# A nanobody against an anti-sigma factor antagonist

The target is the anti-sigma factor antagonist from Xylanibacillus composti.

Target sequence: MKQVKFQVRTEETEQKITIVAEGELDLSTAPKLTEVIGQSVGRTDKLLEMDLGALQYIDSTGLGVMISMLKERDRLNAGVAISNIPPKIKRLFDITGVSRFLGGSRQ

Starting nanobody, numbered sequentially along the chain: QVQLVESGGGSVQAGGSLRLSCVASGDTSSIHTLGWFRQAPGKEREGVAALLTDLDFPYYADSVKGRFTVSLDNAKNTVYLQMNSLKPEDTALYYCAAHTRLLLFDEMLESDTYWGQGTQVTVSA

Predicted starting complex, target first:
Amino acid sequence: MKQVKFQVRTEETEQKITIVAEGELDLSTAPKLTEVIGQSVGRTDKLLEMDLGALQYIDSTGLGVMISMLKERDRLNAGVAISNIPPKIKRLFDITGVSRFLGGSRQ
Amino acid sequence: QVQLVESGGGSVQAGGSLRLSCVASGDTSSIHTLGWFRQAPGKEREGVAALLTDLDFPYYADSVKGRFTVSLDNAKNTVYLQMNSLKPEDTALYYCAAHTRLLLFDEMLESDTYWGQGTQVTVSA
Repeated sequence: MKQVKFQVRTEETEQKITIVAEGELDLSTAPKLTEVIGQSVGRTDKLLEMDLGALQYIDSTGLGVMISMLKERDRLNAGVAISNIPPKIKRLFDITGVSRFLGGSRQ
Repeated sequence: QVQLVESGGGSVQAGGSLRLSCVASGDTSSIHTLGWFRQAPGKEREGVAALLTDLDFPYYADSVKGRFTVSLDNAKNTVYLQMNSLKPEDTALYYCAAHTRLLLFDEMLESDTYWGQGTQVTVSA
């Protein structure tokens, strides 16, 4: 039986860079996502989008990676979005405060 | 291998307060969610309050927000539930619960959660 492994890939259009994360994001897999984010986060000419539609789990390490990406894009005054957030991960974002970085009340 | 032992249950009049304690032992460094569930007679077990331990973020069932506070004393491996403004509907067997992953209440009910034996809280009108 084939298990879904943590995978991350990047898609790029003229307008945005999309990072797609699949599987479980934790201490063992976070370095791979951090590396991919590091390749894209400085590209201020485009919106940076993180697509979590296939993400199955996230722990405190993964939340830290998300927050670091969001803070760096804010520092650079560059567009950032997190999309397709699964309901249980959305609830975790709400209670931990990650949602505050998603620009719901930001100008 | 985590063992959980609750204490502090008892009987109280409506409007009163109780503080529950749960001492964790064994492989406690692996615990990332630690908190409290309850089960009233004839009802399913439900989440009350829990702490995402690495993040120091508590979360609560809507029915107890503002009345209950969950906290952790890391030095004693003890999680507390301070219950204020108690109501008869808070009457239940209260269970300490722990999990090695960051989970919310419904996920803890569906996974390999460590449970204590329970401590009874009875709130009279």

All structures and binding effects here are model predictions, so experiments might show something different.

## The binder's CDR3 loop

The first mutant is R101E. In the parent sequence, binder R101 forms a salt bridge with target E24 and lies against target Y57. R101E makes for a much worse predicted binder, and the model cannot place it reliably on the target. The likely reason is that glutamate puts a negative charge beside E24, turning attraction into repulsion.

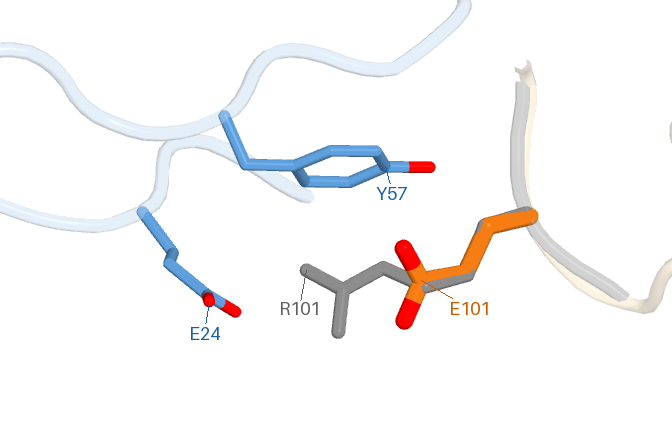
R101E laid onto the parent's pose near target E24 and Y57, with the old side chain gray, the new one orange and target residues blue. Throughout, dashed lines are the polar contacts of just the one model drawn; the text goes by what most predictions agree on, which may be fewer bonds.

L104E changes a binder leucine that rests against R91 and I95 on a target helix. Per the model, L104E probably lowers affinity sharply, and no dependable pose emerges. A glutamate might seem a natural partner for R91, but the result suggests that this spot needs nonpolar contact more than another charge.

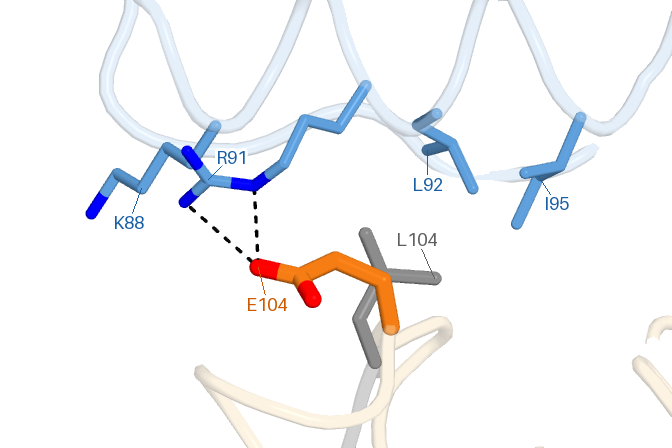
L104E beside target K88, R91, L92 and I95.

R101M replaces the arginine that reaches target E24 and Y57 with a long, neutral side chain. The takeaway is that predicted binding deteriorates greatly, with the pose left uncertain. Methionine cannot form the salt bridge, so avoiding repulsion is apparently not enough.

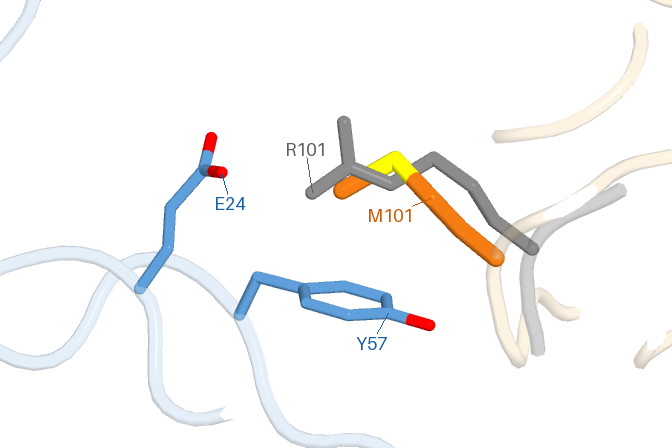
R101M beside target E24 and Y57.

Next is L102I. Binder L102 hydrogen-bonds through its backbone to target Y57 and touches target D59 and S60. In the model, the change seems to hurt, and the binder has no clear placement. Isoleucine matches leucine in size but branches closer to the backbone, which may crowd that hydrogen bond.

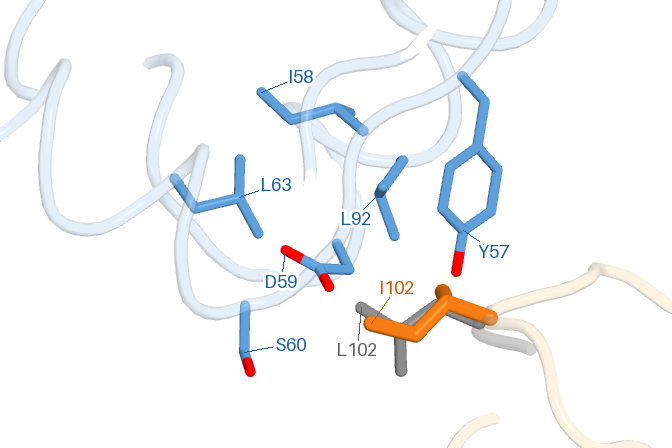
L102I near target Y57, D59, S60 and L92.

L102Y puts an aromatic ring at the same site, where leucine meets the target's Y57 to S60 stretch. Following L102Y, the complex is predicted to be less stable, and its geometry is unresolved. Together with isoleucine, this suggests that the site is particular about shape.

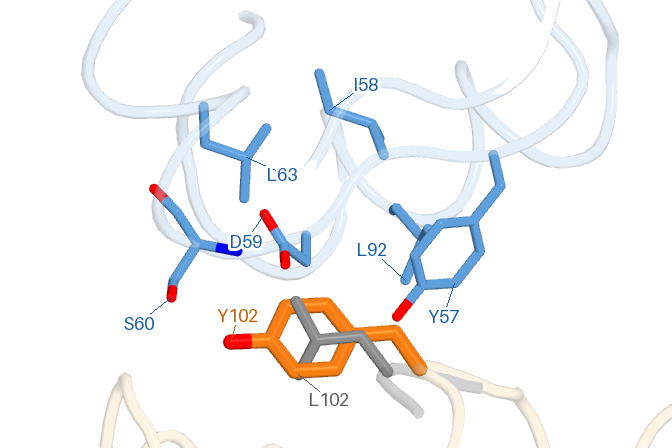
L102Y near target Y57, D59, S60 and L92.

## CDR1 and CDR2 at the margins of the contact

L52W enlarges a binder CDR2 leucine that only grazes target L92 and T96. Against the target, it makes for a far worse binder in the model, with no trustworthy pose. Light contact need not mean spare room, and tryptophan may be too bulky here.

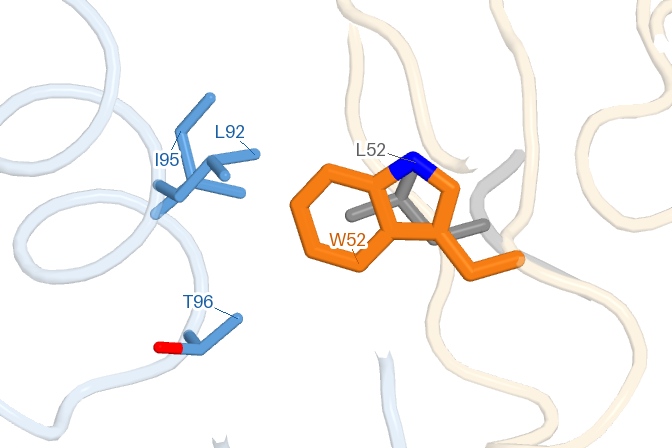
L52W near target L92, I95 and T96.

T33I alters a binder CDR1 threonine that makes no consistent contact with the target. Per the model, T33I probably lowers affinity a great deal, and the docking becomes uncertain. Contacts do not explain this, though the threonine might support the shape of the binding loops.

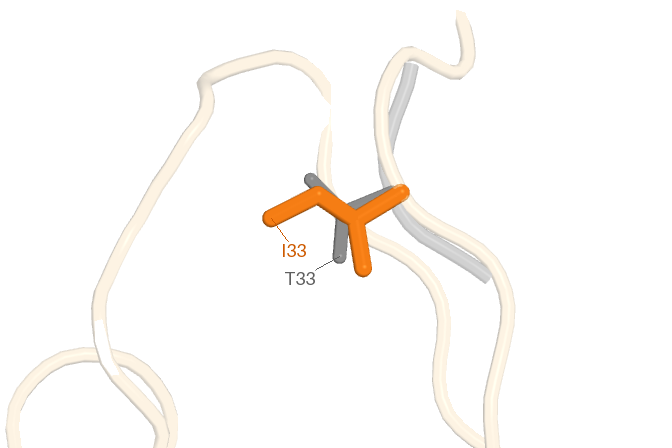
T33I laid onto the parent's pose, with no target residue close enough to be drawn.

D54W replaces a binder CDR2 aspartate that just brushes target S60. Here the takeaway is that computed binding deteriorates severely, and the model settles on no arrangement. A large ring may fit poorly where a small polar group used to approach the serine.

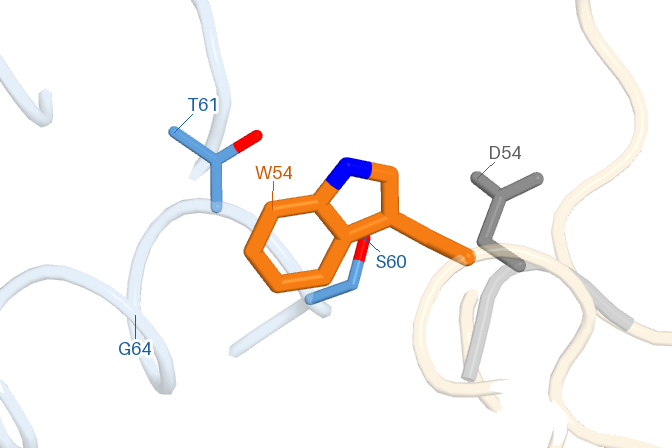
D54W near target S60, T61 and G64.

## Binder position 101, facing target E24 and Y57

R101L offers a branched hydrophobic side chain in place of the arginine that pairs with target E24 and leans on target Y57. The change seems to hurt predicted binding badly, leaving the pose in doubt. Leucine could in principle touch the tyrosine ring, but it has no charge to offer E24.

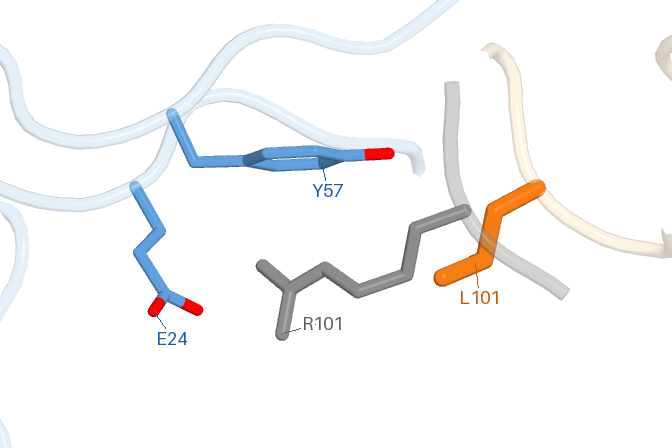
R101L beside target E24 and Y57.

R101G removes the side chain that meets target E24 and Y57 altogether. Following R101G, the modelled complex is much less stable and has no well-defined pose. Glutamate, methionine, leucine and glycine all lack arginine's positive charge, so losing the salt bridge is the simplest shared explanation.

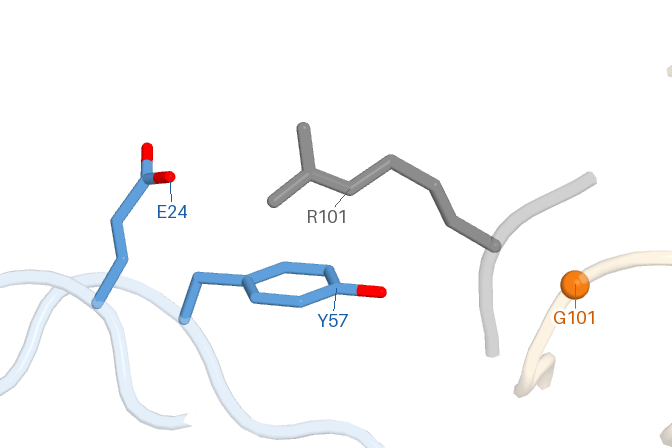
R101G beside target E24 and Y57.

## CDR2 along the target's helices

L55V shortens a binder leucine that sits against target S60. L55V makes for a worse predicted binder, which the model cannot position with confidence. Valine may be too short to maintain the contact.

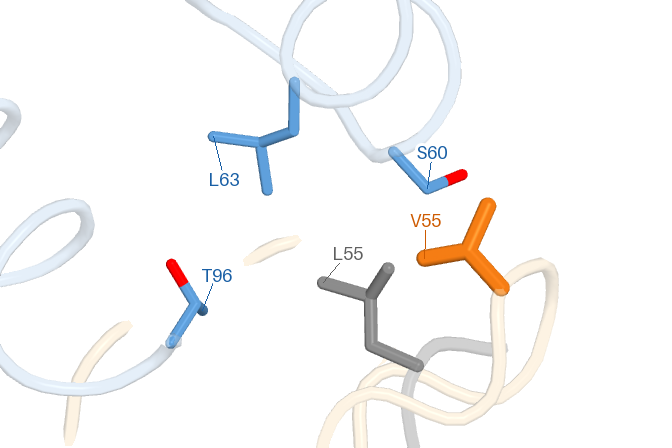
L55V near target S60, L63 and T96.

D54G strips the side chain from the binder aspartate at the edge of target S60. Per the model, it probably lowers affinity, though less than tryptophan does, and the pose is again unreliable. Since both adding bulk and removing it do harm, aspartate itself may matter, through polar contact or by steadying the loop.

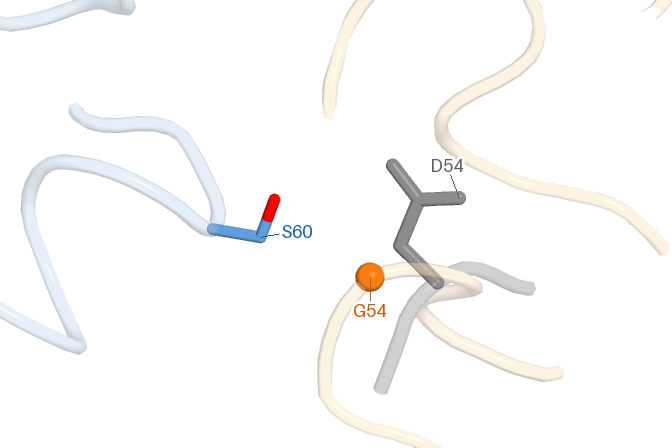
D54G beside target S60.

F57T exchanges a binder phenylalanine lying against target T96 for a small polar residue. The takeaway for F57T is that predicted binding improves greatly, and this mutant becomes the parent sequence. The threonine contacts target I95 instead. Plausibly the ring was too large, and a smaller residue lets CDR2 settle against the helix.

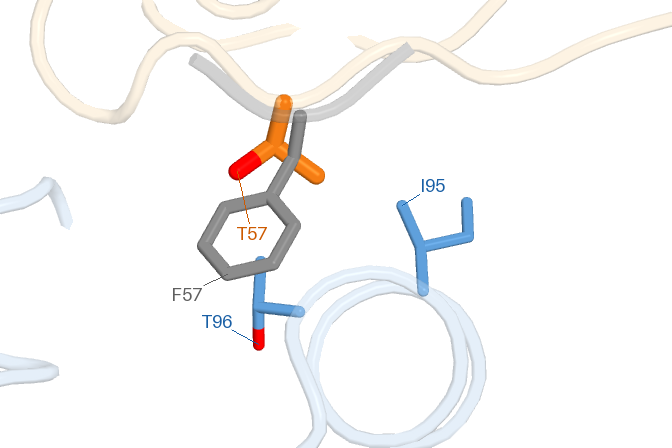
F57T beside target I95 and T96.

## Binder position 102 and the target's Y57 loop

L102P is made in this new parent, where binder L102 keeps its backbone hydrogen bond to target Y57 and touches target D59, S60 and L92. The change seems to hurt the computed binding heavily, and no convincing pose remains. Proline lacks a backbone NH and restricts the chain's shape, either of which could disrupt the pairing with Y57.

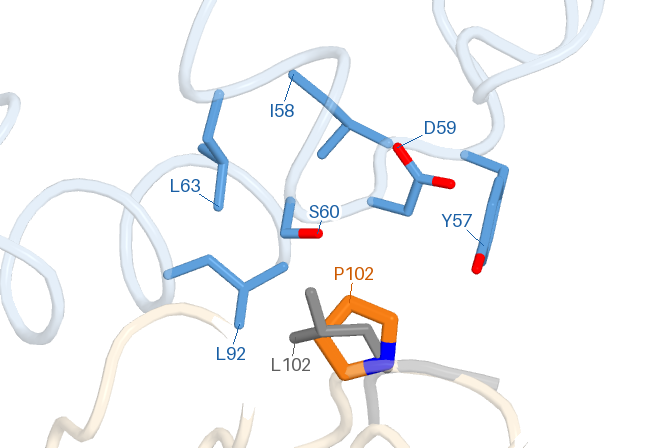
L102P near target Y57, D59, S60 and L92.

L102N gives the same site, between the target's Y57 loop and L92, a polar side chain of roughly leucine's shape. Following L102N, the complex is expected to be less stable. The backbone bond to target Y57 survives, but the contacts with D59, S60 and L92 disappear. Binder L55 gains target L63 and binder T57 gains target T96, without making up the loss. The backbone bond alone seems insufficient, and the substitutions here collectively point to leucine's combination of shape and hydrophobicity.

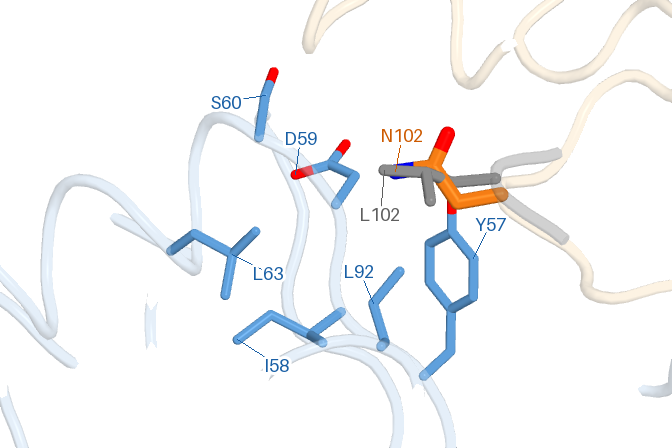
L102N near target Y57, D59, S60 and L92.

## The target helix from K88 to T96

T57S removes a methyl group from the binder threonine that contacts target I95. Against the target, T57S makes for a better predicted binder and is carried forward as the parent sequence. Serine touches both I95 and T96, although binder L102 loses contact with target S60 and L92. The progression from phenylalanine through threonine to serine suggests that a small side chain fits this helix best.

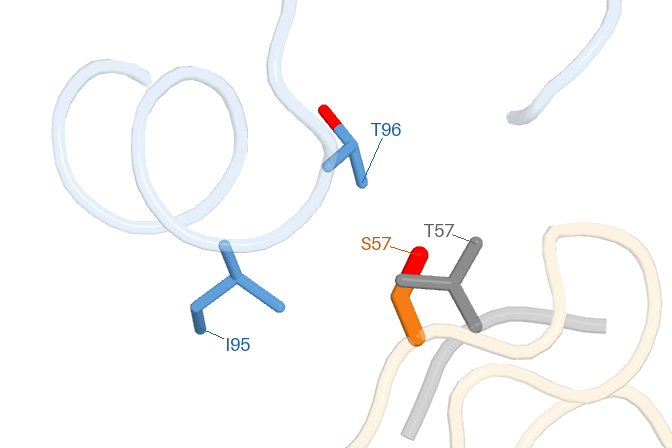
T57S beside target I95 and T96.

Y59W enlarges the binder CDR2 tyrosine that rests on target I95. Per the model, Y59W probably lowers affinity substantially. Tryptophan still touches I95, binder H32 gains a hydrogen bond to target S60, and binder L102 regains target L92. However, binder L55 loses target T96 and binder S57 loses I95. The larger ring may shift the rest of CDR2 out of position.

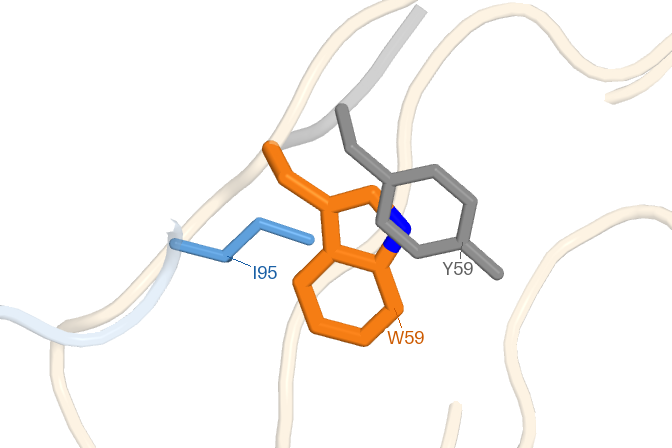
Y59W beside target I95.

Y59L replaces that same tyrosine on target I95 with a smaller, nonaromatic residue. The takeaway is that predicted binding deteriorates markedly. Leucine keeps the I95 contact and binder L102 picks up target L92, but binder S57 loses both I95 and T96. Both replacements at position 59 separate S57 from I95, so tyrosine probably helps seat its neighbor as well as making its own contact.

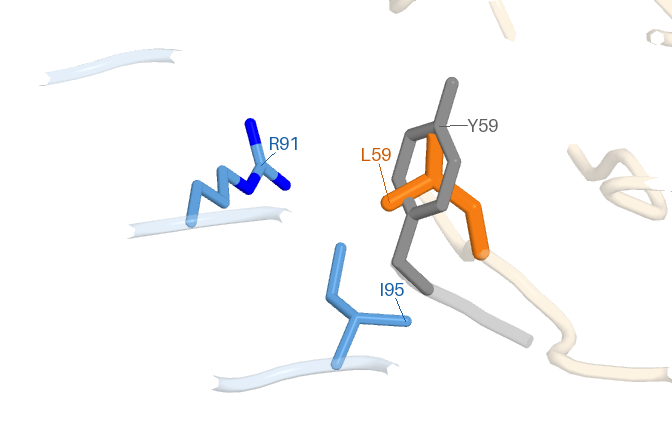
Y59L near target R91 and I95.

L104V shortens the binder CDR3 leucine, which in the current parent lies against target K88 and R91. In the model, the change seems to hurt. Valine touches target R91 and L92, and binder L52 and L102 also gain L92, but the salt bridge from binder E107 to target K88 is lost. The shorter side chain may draw the loop away from K88. Like glutamate, valine lacks leucine's long nonpolar surface.

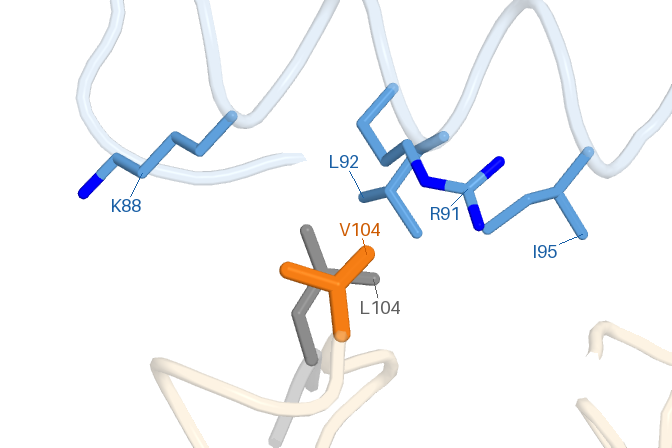
L104V beside target K88, R91, L92 and I95.

## What the target wants from a binder

The best design overall is the T57S mutant, which differs from the start only by F57S. It has a confidently modelled interface and is predicted to bind far better than the starting nanobody.

Final sequence: QVQLVESGGGSVQAGGSLRLSCVASGDTSSIHTLGWFRQAPGKEREGVAALLTDLDSPYYADSVKGRFTVSLDNAKNTVYLQMNSLKPEDTALYYCAAHTRLLLFDEMLESDTYWGQGTQVTVSA

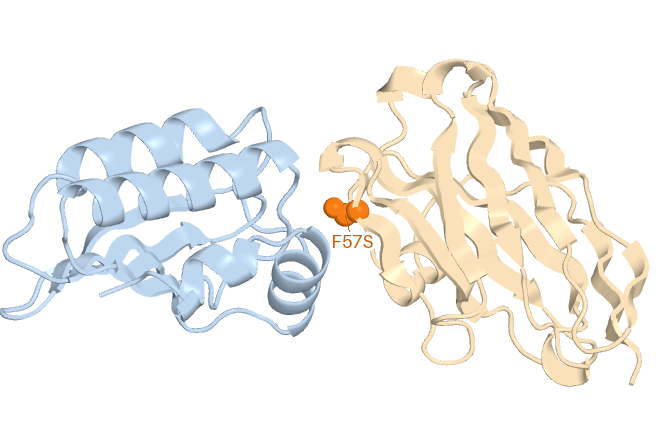
The whole final complex, with the target pale blue, the binder pale orange and the side chain changed by F57S shown as orange spheres.

In the binder's CDR3, the predictions favor arginine at 101, with the charge to pair with target E24 and the length to lie along target Y57. They favor leucine at 102, bonding through its backbone to Y57 and touching target D59. Leucine is also preferred at 104, against target K88 and R91, while binder E107 forms a salt bridge with K88.

In the binder's CDR2, they favor a small residue at 57, with serine the best of those tried against target I95 and T96. Beside it they favor tyrosine at 59 on I95, leucine at 55 reaching target S60 and T96, and aspartate at 54, which hydrogen-bonds to S60 in the final model.

The predictions argue against removing the positive charge at binder position 101, replacing leucine at 102, shortening it at 55 or 104, or putting an acid at 104. They also disfavor large rings at 52, 54 and 57, glycine at 54, tryptophan or leucine at 59, and isoleucine at 33, even though that position makes no steady contact with the target.